# Nanobody variants against a Lentilactobacillus Fido domain protein

The surface covered by the nanobody (VHH) lay mostly near the amino terminus of the target sequence, from a Fido domain-containing protein of Lentilactobacillus. It comprised a helix bearing both charged and nonpolar side chains, the loop that follows it, and neighbouring helical residues from later in the chain. All structures and binding outcomes described here were predicted by computer, and none was measured.

Target sequence: MNYLTKDDLIEINRLVIAAAQEGTVGVADPHGLETIVQQPSQQFFGREAYPNIWLKAAFLLQKITKKPVFFDGNKRTAFMATAFFLDLNNYSLKVSAQDGQDLVMETTLSADTEEQMVKIALFIKENSTLITR

Starting binder sequence: QVQLVESGGGMVQPGGSLRLSCAASGFTFSDYGMSWVRRAPGKGPEWVSSISKSKRFKLYADSVKGRFTISRDNAKNTLYLQMNSLKPEDTALYYCAKGSKGYSLYPDDWGQGTQVTVSS

Here is the predicted structure of the unmutated complex.
């Protein structure tokens, strides 16, 4: 399993802000960012907290969307980080631009719960294909 | 003194290809994200593509995705834009833009631009 680093998330935030041509680049919550980076690989007594790629991807989407760690661009950073994380692990997220916006908006409007994270994970799984390299 | 010099523009027919280059000097190129921005006649600037300093992450405007490829050679201090399947709507002055390390989102510096004209 290949994970995004803190610097990777910061670079992704810079890219989405540059693309929008507005907003402020930077980390507003450094502690929250560190937590988000560390938790997808976290284990307790040899058991992973997020035991499959779909839950790890859903974690990134949900937590970056719900707990904004950047000054701006958190929703777009959450989506792009999720897509780049899947790509690092040989999956392509195949959604239209509208479906991506709807996913982020539903995540924004829903509760920050494990139940909702499972729903997000199922959606990501259903819309991802293995990359032949 | 920061300098960004674009080249590789020209006239092509629809469906043609061009490769733009941007030669950078006066700063540590590998420390900055880089962008291509274009300005069509009578319109404001439009972001085209960006690449991270590490080259790991690339983003494209929807209007060019699948047709344009951004790349960089940090050893040669050069940014590239490969433009394929060109359309008349791609006609514009194309600028290389140096990203900011600070809190400003506007590029710190711009080149002079290189003209791309796509017409029959």
């Amino acid at each position: 399993m290949n994970y995004l680093t803190k610097d990777d998330l910061i670079e992704i935030n810079r890219l989405v802000i540059a693309a929008a041509q507005e907003g402020t680049v930077g980390v507003a919550d450094p502690h929250g960012l560190e937590t988000i980076v560390q938790q997808p690989s976290q284990q307790f007594f040899g058991r992973e907290a997020y035991p499959n790629i779909w839950l790890k991807a859903a974690f990134l989407l949900q937590k970056i969307t719900k707990k904004p760690v950047f000054f701006d661009g958190n929703k777009r950073t959450a989506f792009m980080a999720t897509a780049f994380f899947l790509d690092l692990n040989n999956y392509s997220l195949k959604v239209s631009a509208q479906d991506g916006q709807d996913l982020v908006m539903e995540t924004t409007l829903s509760a920050d719960t494990e139940e909702q994270m499972v729903k997000i994970a199922l959606f990501i799984k259903e819309n991802s294909t293995l990359i032949t390299r | 003194q920061v300098q960004l010099v674009e080249s590789g523009g020209g006239m092509v027919q629809p469906g043609g290809s061009l490769r733009l280059s941007c030669a950078a000097s006066g700063f540590t190129f590998s420390d900055y994200g880089m962008s291509w921005v274009r300005r069509a006649p009578g319109k404001g600037p439009e972001w085209v593509s960006s690449i991270s300093k590490s080259k790991r992450f690339k983003l494209y405007a929807d209007s060019v995705k699948g047709r344009f490829t951004i790349s960089r050679d940090n050893a040669k201090n050069t940014l590239y834009l490969q433009m394929n399947s060109l359309k008349p709507e791609d006609t514009a002055l194309y600028y290389c833009a140096k990203g900011s390390k600070g809190y400003s989102l506007y590029p710190d510096d711009w080149g002079q631009g290189t003209q791309v004209t796509v017409s029959s």

Each variant carried one mutation in a complementarity-determining region (CDR) of the binder, made on the best design so far and compared with it.

## 1. Tyrosine in place of Arg56

The first mutation exchanged a positive side chain in CDR2 for an aromatic one. The starting design had no reliable placement on the target, so the contacts of Arg56 were unknown. The prediction for tyrosine was that binding went down. This variant could not be placed reliably either, leaving no structural explanation, and arginine was kept.

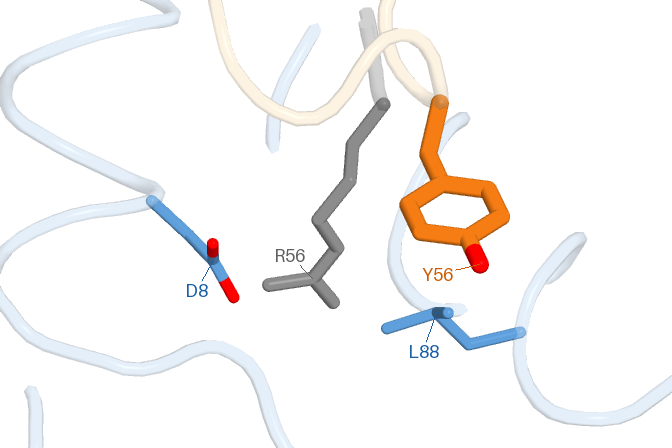
Tyrosine (orange) in place of binder Arg56 (gray), with target Asp8 and Leu88 (blue). Each close-up shows one of several predicted models, with close polar atoms joined by dashes; a bond that most other predictions lack is treated as absent in the text.

## 2. Lysine in place of Leu105

Leu105, in CDR3, likewise had no assignable contacts. The predicted grip of the lysine variant on the target tightened, and it became the best design so far. The binder now adopted a defined pose, in which Lys105 only grazed target Gly23. So little contact hardly explained the gain, although a charged side chain may suit a largely exposed position better than leucine.

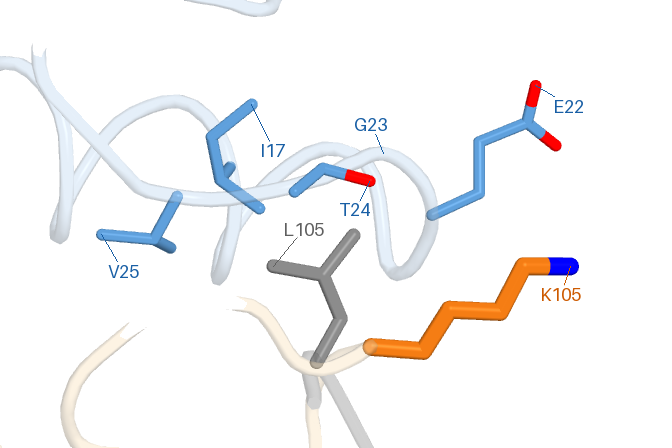
Lysine in place of binder Leu105, with target Ile17 and Glu22 through Val25.

## 3. Tyrosine in place of Ile51

Ile51, in CDR2, made marginal contact with target Leu15. When tyrosine was introduced, the modelled complex was much weaker, and isoleucine was retained. The variant had no dependable pose. This position usually points into the nanobody core, where a bulky ring may have disturbed the support for CDR2.

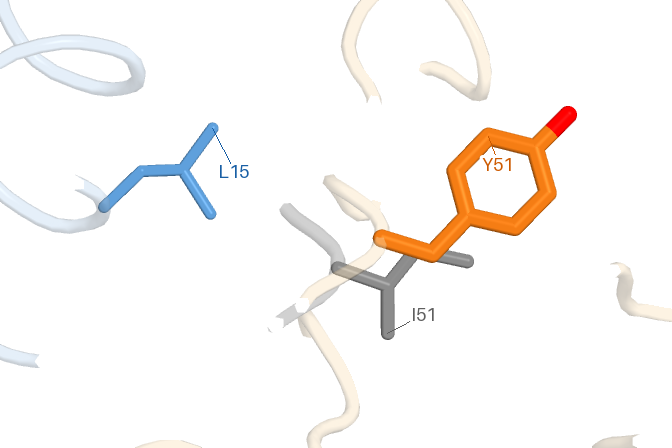
Tyrosine in place of binder Ile51, with target Leu15.

## 4. Threonine in place of Ser54

Ser54, in CDR2, hydrogen-bonded to target Glu11 through both its backbone and its side chain. The complex bearing threonine was predicted to be far looser than that of the best design so far. No clear binding geometry emerged. Threonine keeps a hydroxyl, so its extra methyl group may have crowded the close approach to the glutamate.

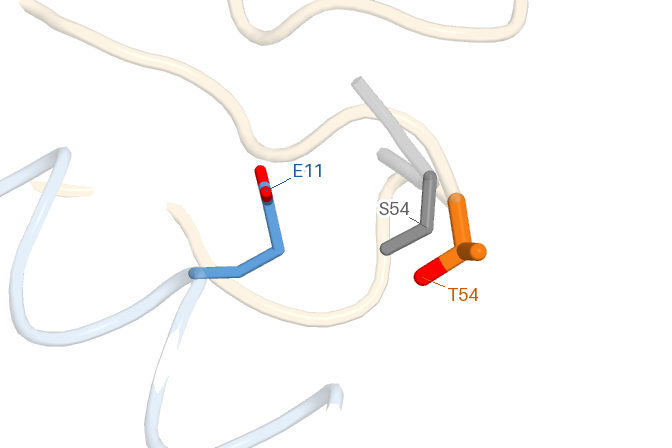
Threonine in place of binder Ser54, with target Glu11.

## 5. Histidine in place of Ser54

The same serine, with its hydrogen bonds to target Glu11, was next exchanged for histidine. The computed call was that binding fell sharply. The binder again lacked a settled position, and serine stayed. Together, the two substitutions suggested that hydrogen-bonding ability was insufficient here unless the side chain was also very small.

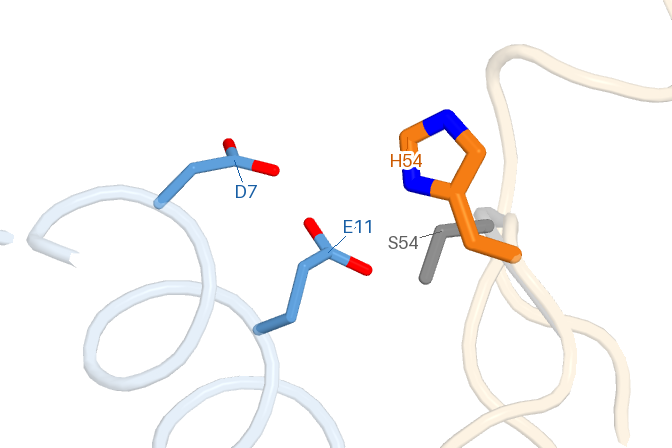
Histidine in place of binder Ser54, with target Asp7 and Glu11.

## 6. Glycine in place of Ser104

Ser104, in CDR3, lightly touched Gly23 and Val25 of the target loop. The modelled grip of the glycine variant tightened, and the mutation was carried forward with Lys105. Gly104 brushed target Gly23, Thr24 and Val25. Elsewhere, binder Ser100 lost a backbone hydrogen bond to target Arg14, and binder Lys53 came close to that like-charged arginine. Neither shift looked favourable, so the contacts did not account for the gain. Glycine may have let the CDR3 backbone fit the target loop more easily.

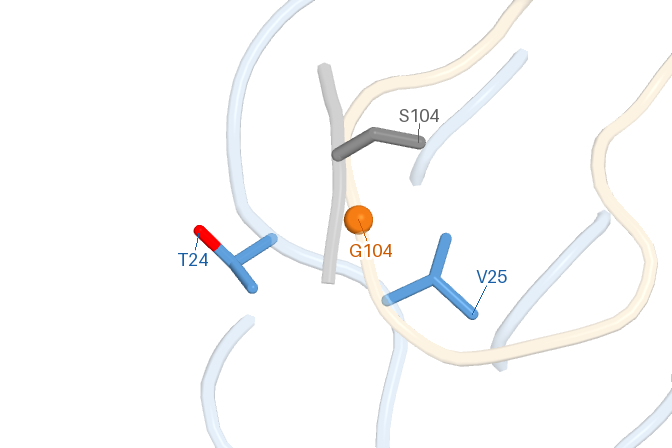
Glycine in place of binder Ser104, with target Thr24 and Val25.

## 7. Tyrosine in place of Phe57

Phe57, in CDR2, nestled against target Leu4, Asp8, Glu11, Ile12 and Phe84. When tyrosine was introduced, the predicted complex was much weaker, and the mutation was dropped. The variant could not be positioned with confidence. Its only addition was a hydroxyl, which this largely nonpolar site may have lacked the room or the bonding partner to accept.

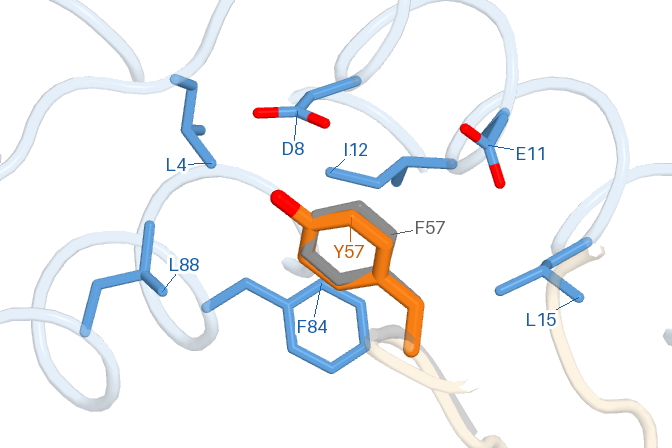
Tyrosine in place of binder Phe57, overlaid on the earlier pose, with target residues including Leu4, Ile12 and Phe84.

## 8. Isoleucine in place of Phe57

This mutation replaced the ring lying against target Leu4, Ile12 and Phe84 with a branched aliphatic group. The resulting complex was expected to be far looser than that of the best design so far, which kept phenylalanine. No reliable contacts could be assigned. Hydrophobicity alone appeared insufficient, perhaps because isoleucine lacks the reach and flat face of the ring.

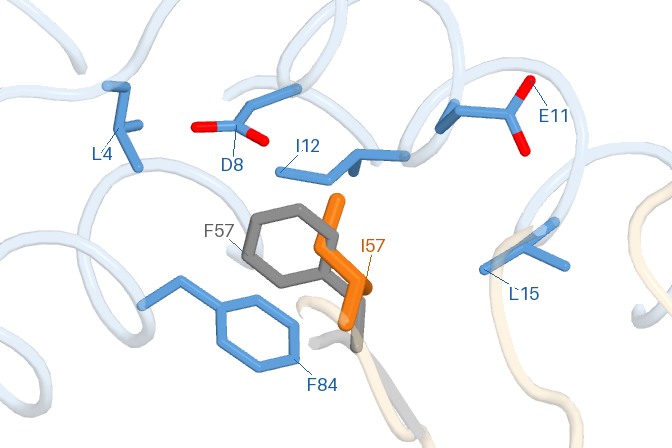
Isoleucine in place of binder Phe57, with target residues including Ile12, Leu15 and Phe84.

## 9. Asparagine in place of Arg56

In the best design so far, Arg56 formed a salt bridge with target Asp8. The prediction for asparagine was a steep drop in binding. The variant had no well-defined pose and was set aside. A short, neutral amide cannot reproduce the charge pairing, which probably contributed to the loss.

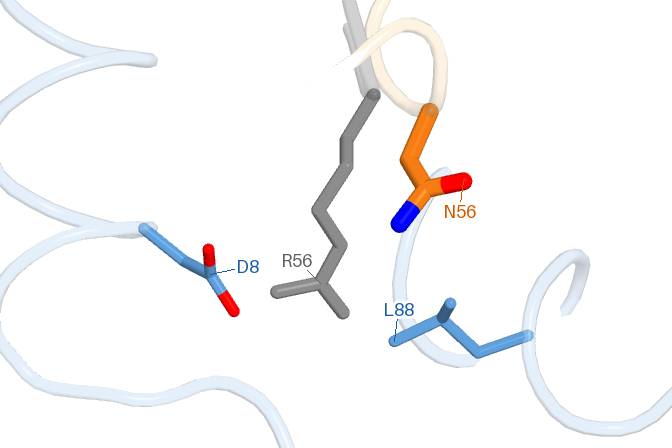
Asparagine in place of binder Arg56, with target Asp8 and Leu88.

## 10. Tyrosine in place of Arg56, with Gly104 and Lys105

The first mutation was repeated, now in a binder whose Arg56 paired with target Asp8. The computed grip of this variant loosened greatly, and arginine stayed. No trustworthy placement was obtained. Tyrosine was thus disfavoured in both backgrounds, consistent with a need for positive charge that bulk could not meet.

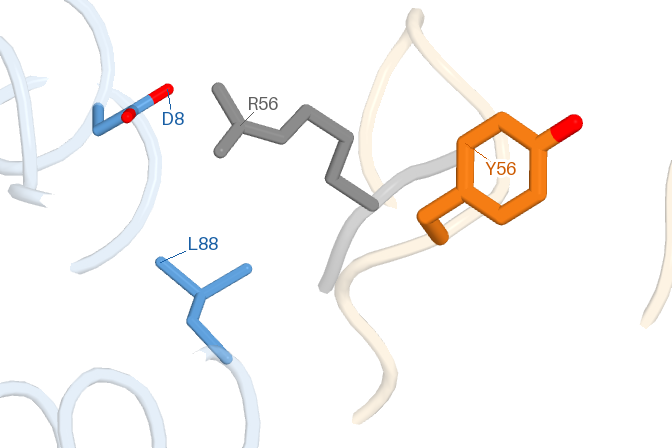
Tyrosine in place of binder Arg56, overlaid on the earlier pose, with target Asp8 and Leu88.

## 11. Methionine in place of Phe57

Here a flexible nonpolar chain replaced the ring that contacted target Leu4, Ile12 and Phe84. With methionine introduced, the modelled complex was much weaker, so phenylalanine remained. The position of the binder became uncertain. As with isoleucine, the result suggested that the site depended on the shape of the phenyl ring.

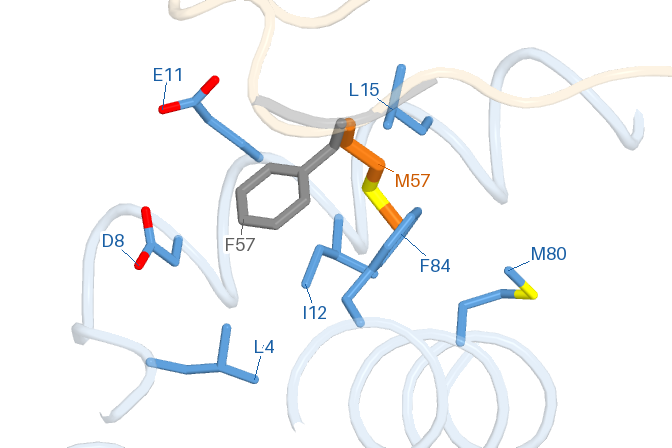
Methionine in place of binder Phe57, overlaid on the earlier pose, with target residues including Ile12, Met80 and Phe84.

## 12. Arginine in place of Pro107

Pro107, in CDR3, had no persistent contact with the target. The complex bearing arginine was predicted to be far tighter than that of the best design so far, and the mutation was carried forward.

Arg107 had no persistent contact either, but other positions changed. Binder Ser100 and Gly102 gained backbone hydrogen bonds to target Arg14, and binder Ser52 came to rest against target Leu15. Binder Lys53 lost its backbone hydrogen bond to target Glu11, but also its unfavourable proximity to target Arg14. The benefit was probably indirect, perhaps because removing the rigid proline allowed CDR3 to settle differently.

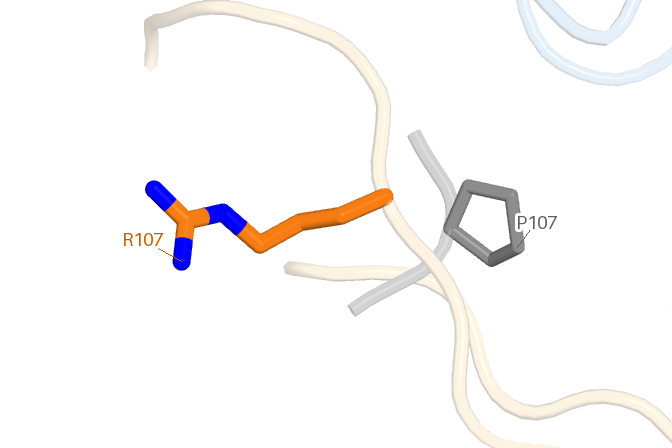
Arginine in place of binder Pro107, with no target residue near enough to be drawn.

## 13. Asparagine in place of Phe57

Phe57 still lay against target Leu4, Asp8, Glu11, Ile12 and Phe84. The computed call for asparagine was that binding fell heavily, and the variant was discarded. It yielded no credible pose. A small polar amide presumably neither filled the site nor matched its nonpolar character.

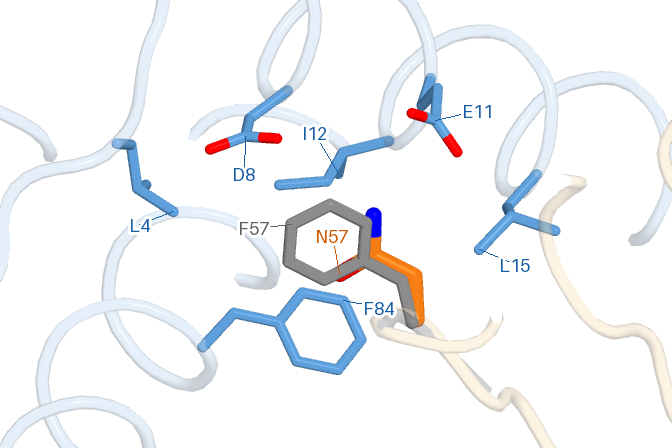
Asparagine in place of binder Phe57, overlaid on the earlier pose, with target residues including Leu4, Ile12 and Phe84.

## 14. Arginine in place of Ser52

Ser52, in CDR2, hydrogen-bonded to target Glu11 and sat closely against both it and target Leu15. The predicted grip of the arginine variant loosened greatly, and serine was kept. The binder could no longer be placed reliably. Although arginine can pair with glutamate, it was probably too large for this closely fitted position.

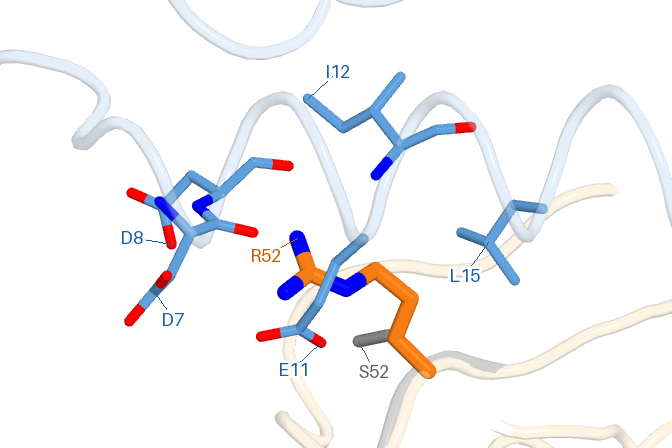
Arginine in place of binder Ser52, overlaid on the earlier pose, with target residues including Asp8, Glu11 and Leu15.

## 15. Histidine in place of Arg56

Arg56 had retained its salt bridge to target Asp8. When histidine was introduced, the modelled complex was much weaker, and the mutation was not adopted. His56 made no lasting contact with the target. Being shorter and mostly uncharged at neutral pH, histidine was probably no more able to replace the ion pair than asparagine or tyrosine.

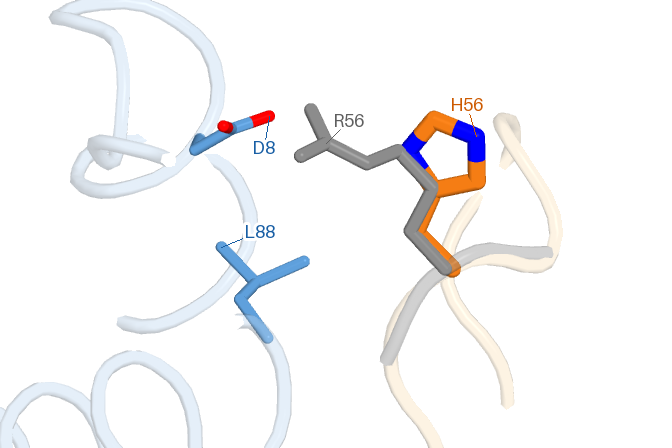
Histidine in place of binder Arg56, with target Asp8 and Leu88.

## The resulting design and the preferences of the target

The best design overall was variant 12, which combined glycine in place of Ser104, lysine in place of Leu105 and arginine in place of Pro107. It was predicted to bind far better than the starting design, with a confidently modelled interface.

Final binder sequence: QVQLVESGGGMVQPGGSLRLSCAASGFTFSDYGMSWVRRAPGKGPEWVSSISKSKRFKLYADSVKGRFTISRDNAKNTLYLQMNSLKPEDTALYYCAKGSKGYGKYRDDWGQGTQVTVSS

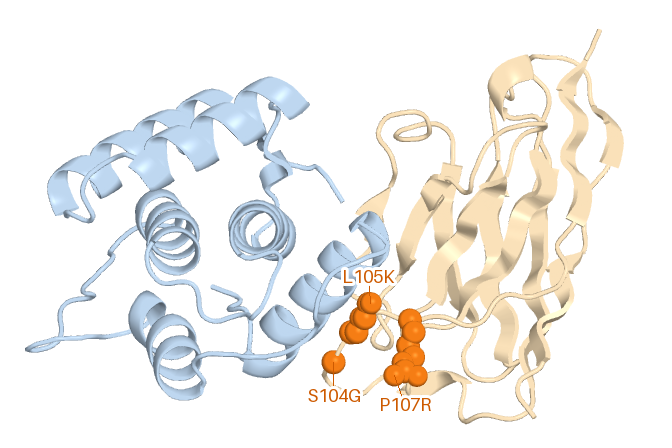
The whole final complex, with the target in pale blue, the binder in pale orange and side chains that differ from the start as orange spheres.

Against the target helices, the predictions favoured a closely fitted CDR2. Small serines at binder positions 52 and 54 hydrogen-bonded to target Glu11, a long, positive Arg56 paired with target Asp8, and the unsubstituted ring of Phe57 lay among target Leu4, Ile12 and Phe84. Two binder residues that were never varied extended this surface: Leu59 met target Leu15, Val16, Met80 and Phe84, and framework Trp47 met target Ala19 and Gln21.

CDR3 worked through its backbone and two tyrosines, neither of which was mutated. The backbone of binder residues 100 to 102 hydrogen-bonded to target Arg14, and that of Gly104 now paired with the backbone of target Val25. Binder Tyr103 rested on target Gly26 and Val27. Binder Tyr106 covered target Ile17, Ala18, Gln21 and Glu22, with hydrogen bonds to target Gln21 and the backbone of target Gly23.

The predictions therefore favoured glycine, lysine and arginine at binder positions 104, 105 and 107, apparently for reasons other than direct side-chain contact. They argued against larger residues at 51, 52 and 54, loss of the positive charge at 56, and every replacement tried for Phe57, even one as conservative as tyrosine.